Mutating a minibinder against a Burkholderiaceae amino-acid acetyltransferase

The site on this amino-acid acetyltransferase from Burkholderiaceae posed a problem of mixed chemistry. Leucines, valines, alanines and aromatic rings lay among arginines and acidic side chains, so an 82-residue minibinder had to cover nonpolar surface without stranding charges away from water. Nothing was measured experimentally; all structures and binding effects were computed predictions.

Target sequence: MRPYYATEADWPDIEALLRASSLFCEEMHDHLAQYMIARDNSGLLGCAGIERYETTGVLRTLAVAQRARSAGLGELLVAAIVADVRQQGIETIVLQTKNASGYFARLGFTRIGVSDLPSSIRPSHEFDRGLNEMGTLMQTSL

Starting binder sequence: QREISDREFYLRMVDVYELMYKKGPSDEEVEKQLKEVRKLLDNGEDEEAEKLYERMFRYLRRYRFGFNFDDDFDFDFDDFFN

Predicted starting complex, target first:
Amino acid sequence: MRPYYATEADWPDIEALLRASSLFCEEMHDHLAQYMIARDNSGLLGCAGIERYETTGVLRTLAVAQRARSAGLGELLVAAIVADVRQQGIETIVLQTKNASGYFARLGFTRIGVSDLPSSIRPSHEFDRGLNEMGTLMQTSL
Amino acid sequence: QREISDREFYLRMVDVYELMYKKGPSDEEVEKQLKEVRKLLDNGEDEEAEKLYERMFRYLRRYRFGFNFDDDFDFDFDDFFN
Repeated sequence: MRPYYATEADWPDIEALLRASSLFCEEMHDHLAQYMIARDNSGLLGCAGIERYETTGVLRTLAVAQRARSAGLGELLVAAIVADVRQQGIETIVLQTKNASGYFARLGFTRIGVSDLPSSIRPSHEFDRGLNEMGTLMQTSL
Repeated sequence: QREISDREFYLRMVDVYELMYKKGPSDEEVEKQLKEVRKLLDNGEDEEAEKLYERMFRYLRRYRFGFNFDDDFDFDFDDFFN
């Protein structure tokens, strides 16, 4: 199975998956994220969202359908995004997670603080406080 | 990424797994299998490389990763990227 970037036609399925994973918010379709997806004959298996800021990528979401879990699809989606954005000159990927830091550590991400964020990413005063309450920032160099 | 060959795709995936693997916990069997996939691709044995890569991926499912709903996440930078 080979992941690929979604088109507009895929959005209803992506929205459904994000809602089922409790990750959906109305503002998502207003963001600049591109979604890499994987499908089988029964439908969408998973998706991952990536935004690009100069040489920094921001991994927005990673969701895997319940029926596709425990199959390494999350690693596949992340690796496919990394493979793509490396070709586009991205040097760093950043993410934030509440409960998956161990997972991303196994993929080579390390914890960082807000002061460690790449210069192309500029936090707001309120985001800085909310960021600490929303989970762990993590980064990997490509 | 829409127009790359399967060979190019698998070469990129091997490169990325090697990059990410070096930064995280080591697994000697995974390193061995990635090197074999690359060797097959370099020798033009693309079909065998794909089969080995798919088998390696299924092995990772059983061994390294029991991915659950906890692997779902969202990273919201709305105020961060104004």

The first mutant combined M20F in the binder's first helix with R64Y in its third. The starting design had no reliable placement on the target, so neither old residue had assignable contacts. One would expect this mutant to bind more tightly than the start, and it became the current lead. Phe20 rested against target Val82 and Leu107, while Tyr64 met target Leu107 and hydrogen-bonded through its backbone to target Arg106. The rings plausibly anchored the binder on a nonpolar patch, though their contributions could not be separated.

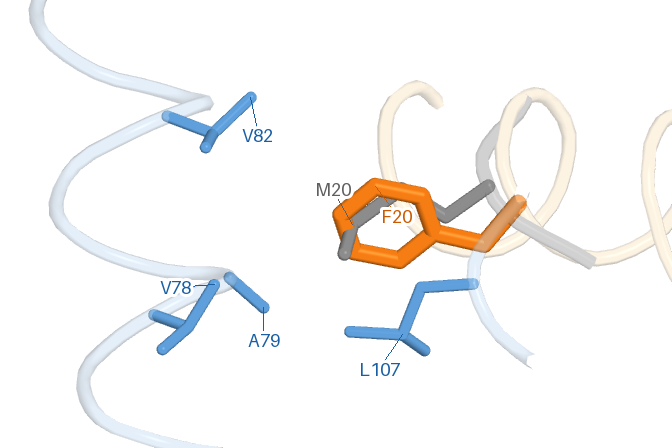
M20F, with the old side chain gray, the new one orange, and target Val78, Ala79, Val82 and Leu107 blue. Only one of the repeated predictions is pictured each time, with dashes for its possible hydrogen bonds; the discussion ignores those that don't recur across predictions.

R2V and D76L changed two loop residues. Binder Arg2 had lain against the target's own, like-charged Arg2, and Asp76 against target Lys98. Where these mutations were made, predicted affinity was roughly preserved, and the lead stood. Val2 made no lasting contact, Leu76 reached target Leu23, and binder Asp78 formed a salt bridge with target Lys98. The loops seemingly traded contacts of similar worth.

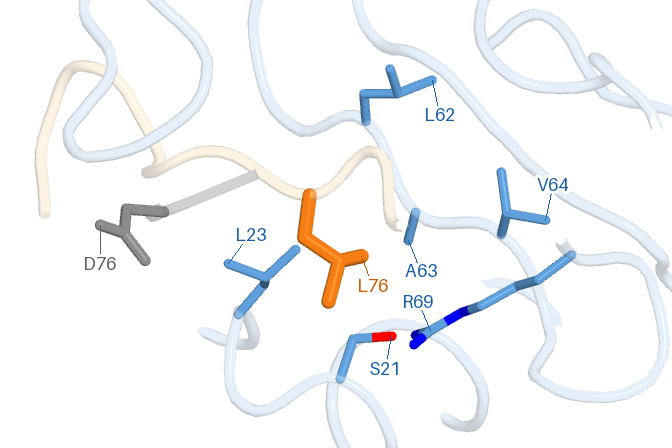
D76L near target Leu23, Leu62 and Val64, with the old binder laid onto the new pose.

F20S and Y64F altered the ring lying on target Val82 and Leu107 and the tyrosine beside target Arg106 and Leu107. Relative to the current lead, the pair was likely very detrimental to binding. No dependable pose remained. Since Y64F removed only a hydroxyl, replacing Phe20 with small, polar serine seemed the likelier cause.

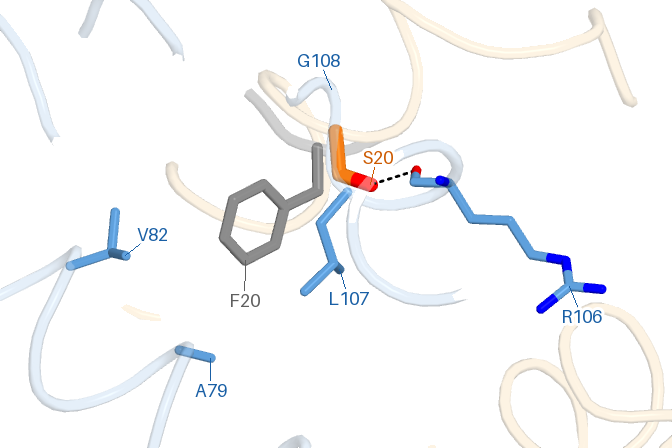
F20S beside target Ala79, Val82 and Leu107.

Y17L and L19S fell in the first helix, where Tyr17 had touched target Glu75 and Ala79, and Leu19 target Leu142. Against the current lead, this mutant likely lost on binding. It could not be placed with confidence. Both mutations shrank side chains facing the target, which may have left too little packing to seat the helix.

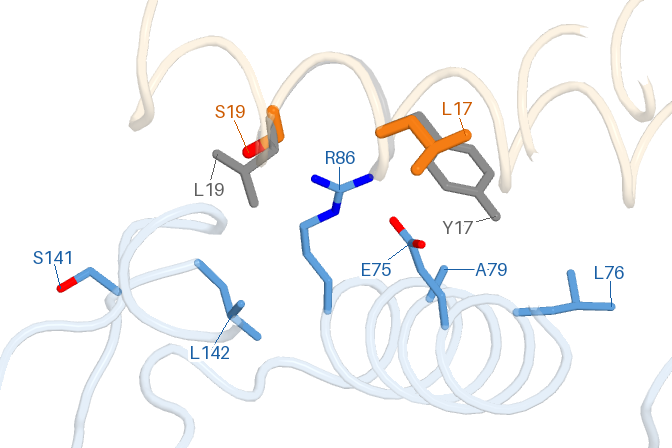
Y17L and L19S with target Glu75, Ala79, Arg86 and Leu142.

F9N replaced a first-helix ring lying against target Arg2, and F81I a tail ring that grazed target Glu51 and Glu126. The mutant was predicted to be strongly affinity-lowering. Its position on the target became uncertain. Asparagine offers no broad face for an arginine to lie on, a possible explanation, although the tail mutation could also have mattered.

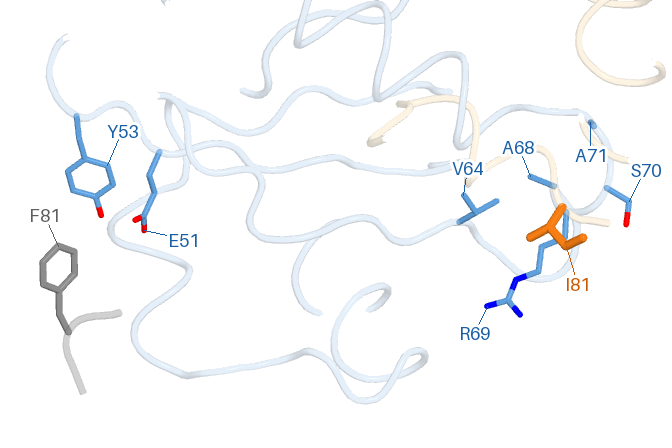
F81I near target Glu51, Tyr53 and Arg69, with the mutant laid onto the earlier design's pose.

F9A came with R12F, changing the first-helix residues that touched target Arg2 and Gln87, respectively. One would expect this mutant to bind far more weakly than the current lead. No convincing pose emerged. Removal of Phe9 was shared with the preceding mutant, which suggested a role for that ring without isolating it.

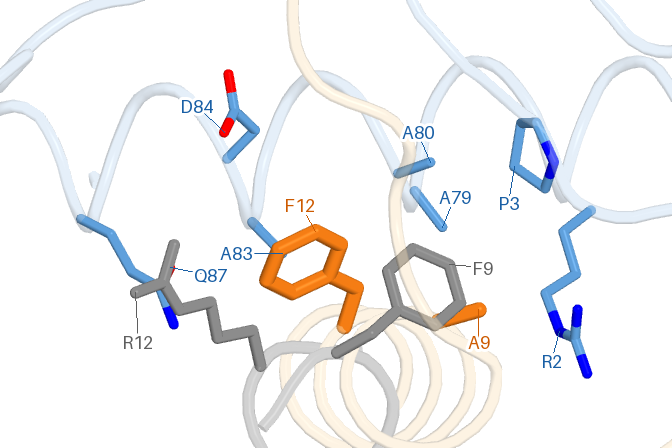
F9A and R12F among target Arg2, Pro3, Ala80 and Gln87.

F20M restored methionine opposite target Val82 and Leu107, while F75W enlarged a tail ring nestled against target Leu62 and Phe104. With both in place, predicted affinity slipped. The binder no longer had a well-defined pose. Flexible methionine may have covered its patch less well, or tryptophan may have been too bulky for the tail's niche.

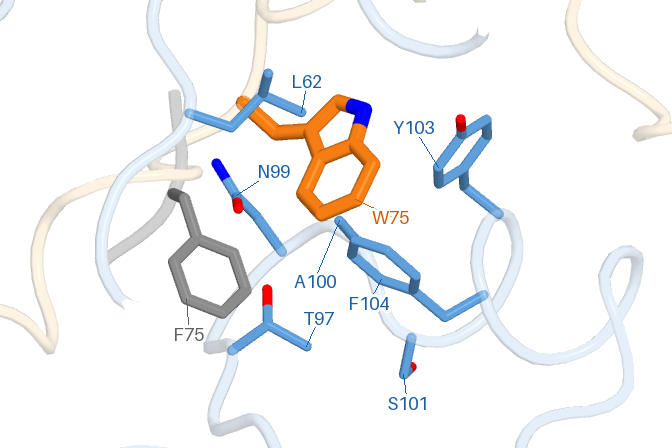
F75W near target Leu62, Ala100 and Phe104, with the mutant laid onto the earlier design's pose.

Y21L and V30I, in the first and second helices, changed residues with no persistent target contact. The pair was likely beneficial for binding relative to the current lead, and was carried forward. Neither new side chain engaged the target. However, binder Lys23 exchanged a hydrogen bond to target Thr140 for one to Ser141, binder Pro25 met target Arg106, and binder Tyr64 gained a hydrogen bond to that arginine's backbone. Repacking within the binder may have adjusted how its helices met the target.

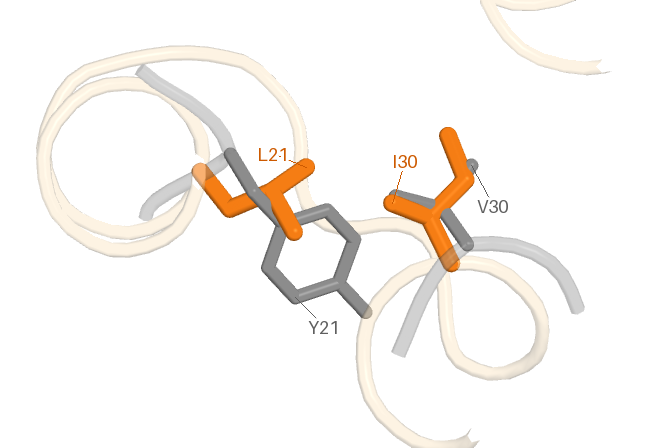
Y21L and V30I, with no target residue close enough to be drawn.

K23A was paired with D76L. Lys23, ending the first helix, had touched target Gly108 and hydrogen-bonded to target Ser141, while Asp76 had a salt bridge to target Lys98. Against the current lead, the pair likely lost on binding. Ala23 only brushed target Leu107 and Gly108, Leu76 met target Leu23, and binder Phe77 reached target Thr97. The added packing apparently did not repay the lost polar bonds. D76L had appeared in an earlier tie, which cast tentative suspicion on K23A.

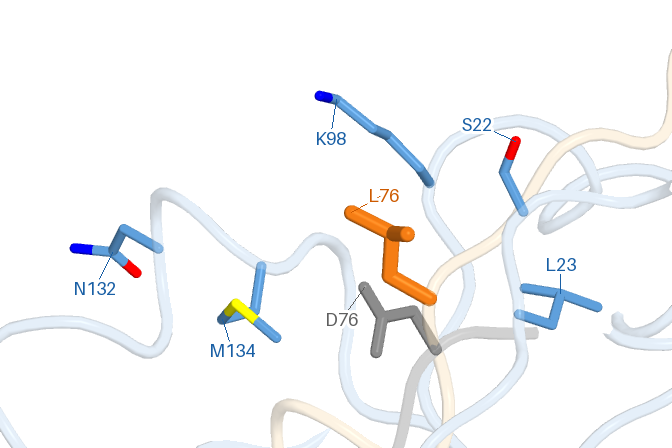
D76L with target Leu23, Lys98 and Met134.

P25A changed a loop proline resting on target Arg106, and L52A a third-helix leucine without stable target contact. This mutant was predicted to be affinity-enhancing and became the current lead. Ala25 made a backbone-to-backbone hydrogen bond with target Arg106, Ala52 stayed off the interface, and binder Lys23 lost its bond to the backbone of target Ser141. Replacing proline frees an amide hydrogen and relaxes the backbone, either of which could have enabled the new bond, though L52A may have contributed.

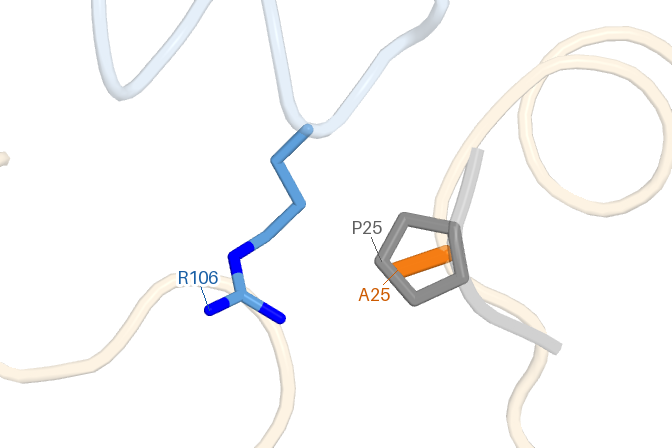
P25A beside target Arg106.

R2E and E3P lay at the binder's amino terminus, where Arg2 now had no regular partner and Glu3 only skimmed target Arg2. One would expect this mutant to bind about as tightly as the current lead, which was kept. Neither new residue held the target, and binder Phe81 left target Val58. These terminal side chains probably contributed little.

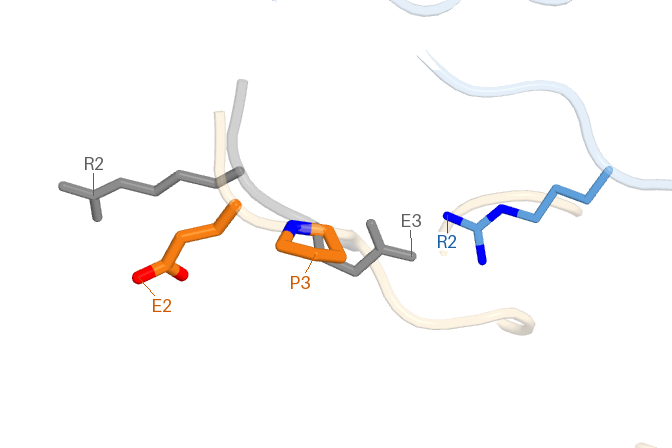
R2E and E3P near target Arg2.

Y53F alone removed a hydroxyl from a third-helix ring that lightly touched target Leu76. Where it was made, predicted affinity climbed, and the mutation joined the lead. Phe53 still only grazed that leucine, but binder Ser5 gained a backbone hydrogen bond to target Arg2, and binder Phe9 spread onto target Pro3 and Ala80. Binder Phe65, Phe80 and Phe81 lost contact with target Glu75, Leu131 and Val58, respectively. The local contact did not explain the gain; a reseating of the first helix might.

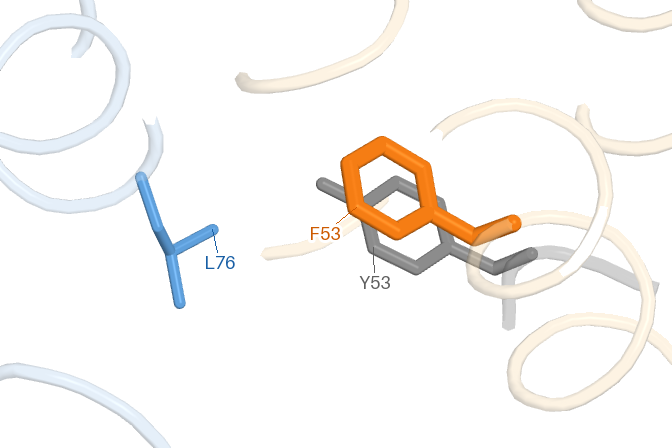
Y53F beside target Leu76.

F20L and D78W changed the ring on target Val82 and Leu107 and a tail aspartate that scarcely reached target Cys25. Relative to the current lead, they were likely detrimental to binding. The pose shifted, with Trp78 against target Val58, Val94, Phe127 and Leu137, and Leu20 against target Leu107 and Thr140. Binder Val16 left target Ala79, and binder Ala25 lost its backbone bond to target Arg106. Extensive new packing apparently failed to offset the disturbance around the first helix.

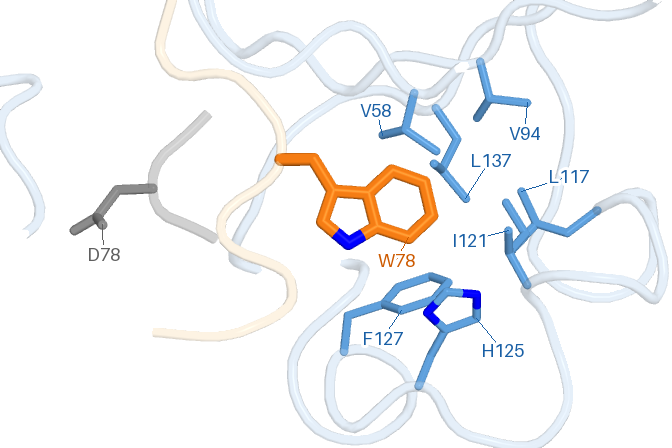
D78W among target Val58, Val94, Phe127 and Leu137, with the old binder laid onto the new pose.

S26P, in a loop, and L60M, in the third helix, replaced residues lacking sustained target contact. Against the current lead, the mutant likely tied on binding and was not kept. Pro26 stayed clear and Met60 just brushed target Leu107, presumably too little to matter.

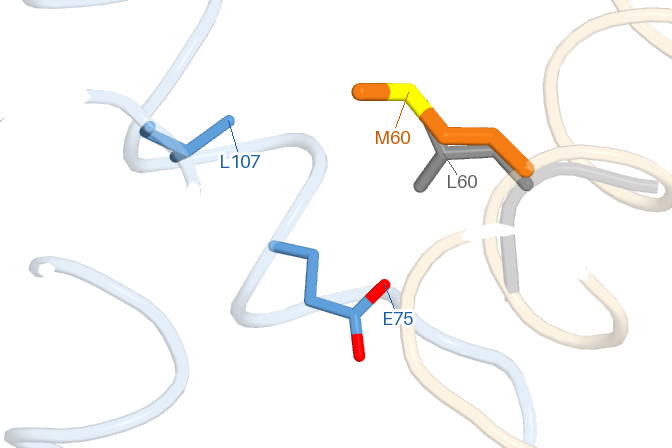
L60M near target Glu75 and Leu107.

L19F and D79S altered a first-helix leucine on target Arg86 and Leu142 and a tail aspartate on target Gln96. The pair was predicted to be roughly affinity-preserving, leaving the lead unchanged. Phe19 kept the same partners, Ser79 hydrogen-bonded to target Arg60, and binder Lys23 rearranged around target Gly108 and Ser141. The larger ring seemingly did much the same job as leucine.

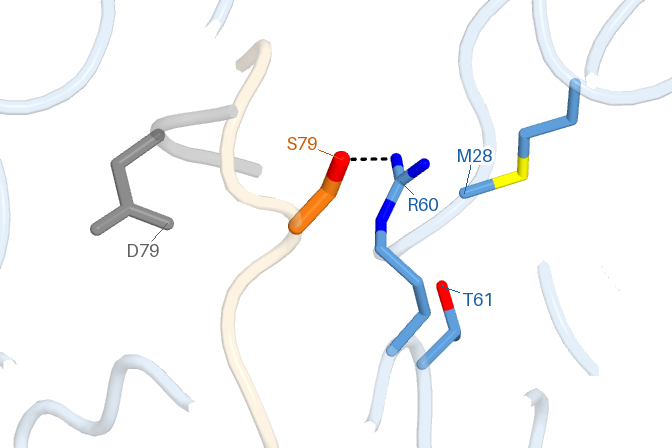
D79S near target Met28, Arg60 and Thr61, with the old binder laid onto the new pose.

F20I and F73Y changed the helix ring on target Val82 and Leu107 and a tail ring on target Ala100 and Tyr103. One would expect much weaker binding than with the current lead. Ile20 retained only target Leu107, while Tyr73 left its old partners and barely reached target Arg69. Binder Ser5 also lost its bond to target Arg2. Isoleucine probably lacked phenylalanine's reach, and the added hydroxyl may have been costly to bury.

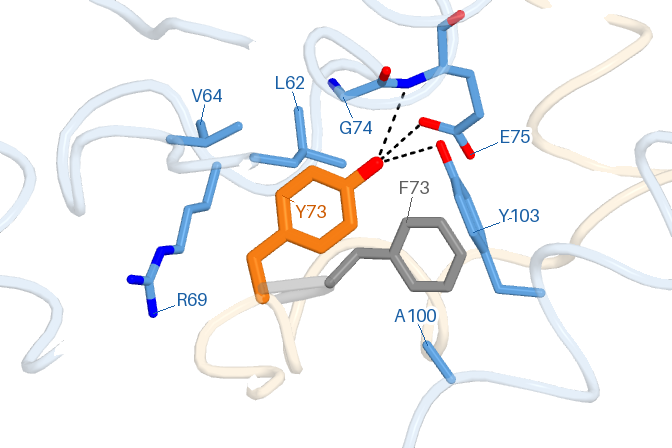
F73Y with target Arg69, Ala100 and Tyr103.

R12L and K23S replaced first-helix residues that had, respectively, leaned on target Gln87 and hydrogen-bonded to target Ser141. Where both were made, predicted affinity fell steeply below that of the current lead. Leu12 still touched target Gln87, but Ser23 bonded instead to the backbone of target Leu107. Binder Ala25 lost its packing against target Arg106, and binder Arg61 its salt bridge to target Glu75. Serine was perhaps too short to stand in for lysine, although R12L could have shared the blame.

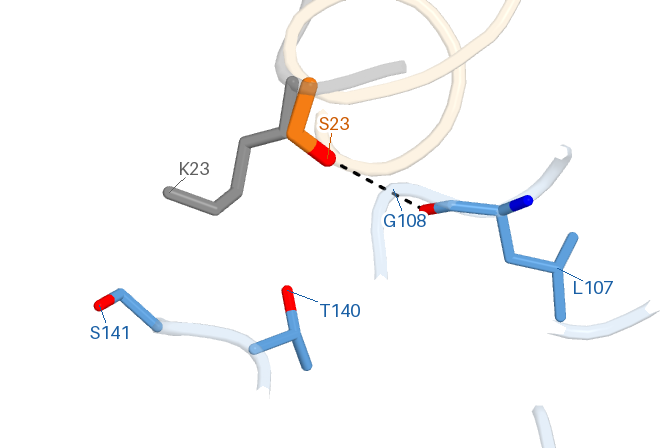
K23S with target Leu107, Gly108, Thr140 and Ser141.

The best design overall was the lead produced by Y53F, carrying M20F, Y21L, P25A, V30I, L52A, Y53F and R64Y. It had a confidently modelled interface and was predicted to bind far better than the start.

Final binder sequence: QREISDREFYLRMVDVYELFLKKGASDEEIEKQLKEVRKLLDNGEDEEAEKAFERMFRYLRRYYFGFNFDDDFDFDFDDFFN

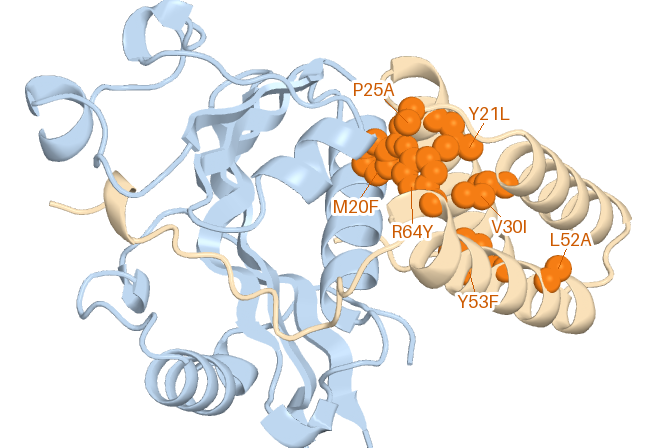
The final complex, with the target pale blue, the binder pale orange, and side chains that differ from the start as orange spheres.

The predictions favored a nonpolar first-helix face, with Phe20 on target Val82 and Leu107, Phe9 on target Arg2, Pro3 and Ala80, and Met13, Val16 and Tyr17 around target Ala79. Binder position 19 appeared to accept leucine or phenylalanine. Beyond that face they favored a long polar Lys23 reaching target Ser141, with small Ala25 and aromatic Tyr64 hydrogen-bonding to target Arg106. Phenylalanine was preferred to tyrosine at binder position 53, the only mutation tested alone.

In the final model, binder Arg61 paired with target Glu75, and binder Asp72 and Asp74 with target Arg69. The binder's tail set Phe73 against target Tyr103, Phe75 against target Leu62 and Phe104, and Phe80 against target Val58 and Phe127. On the evidence of paired mutations, the predictions argued against replacing binder Phe9 or Phe20, shortening Lys23, making Arg12 nonpolar, shrinking Tyr17 and Leu19 together, or adding bulk or a hydroxyl at tail positions 73, 75 and 78.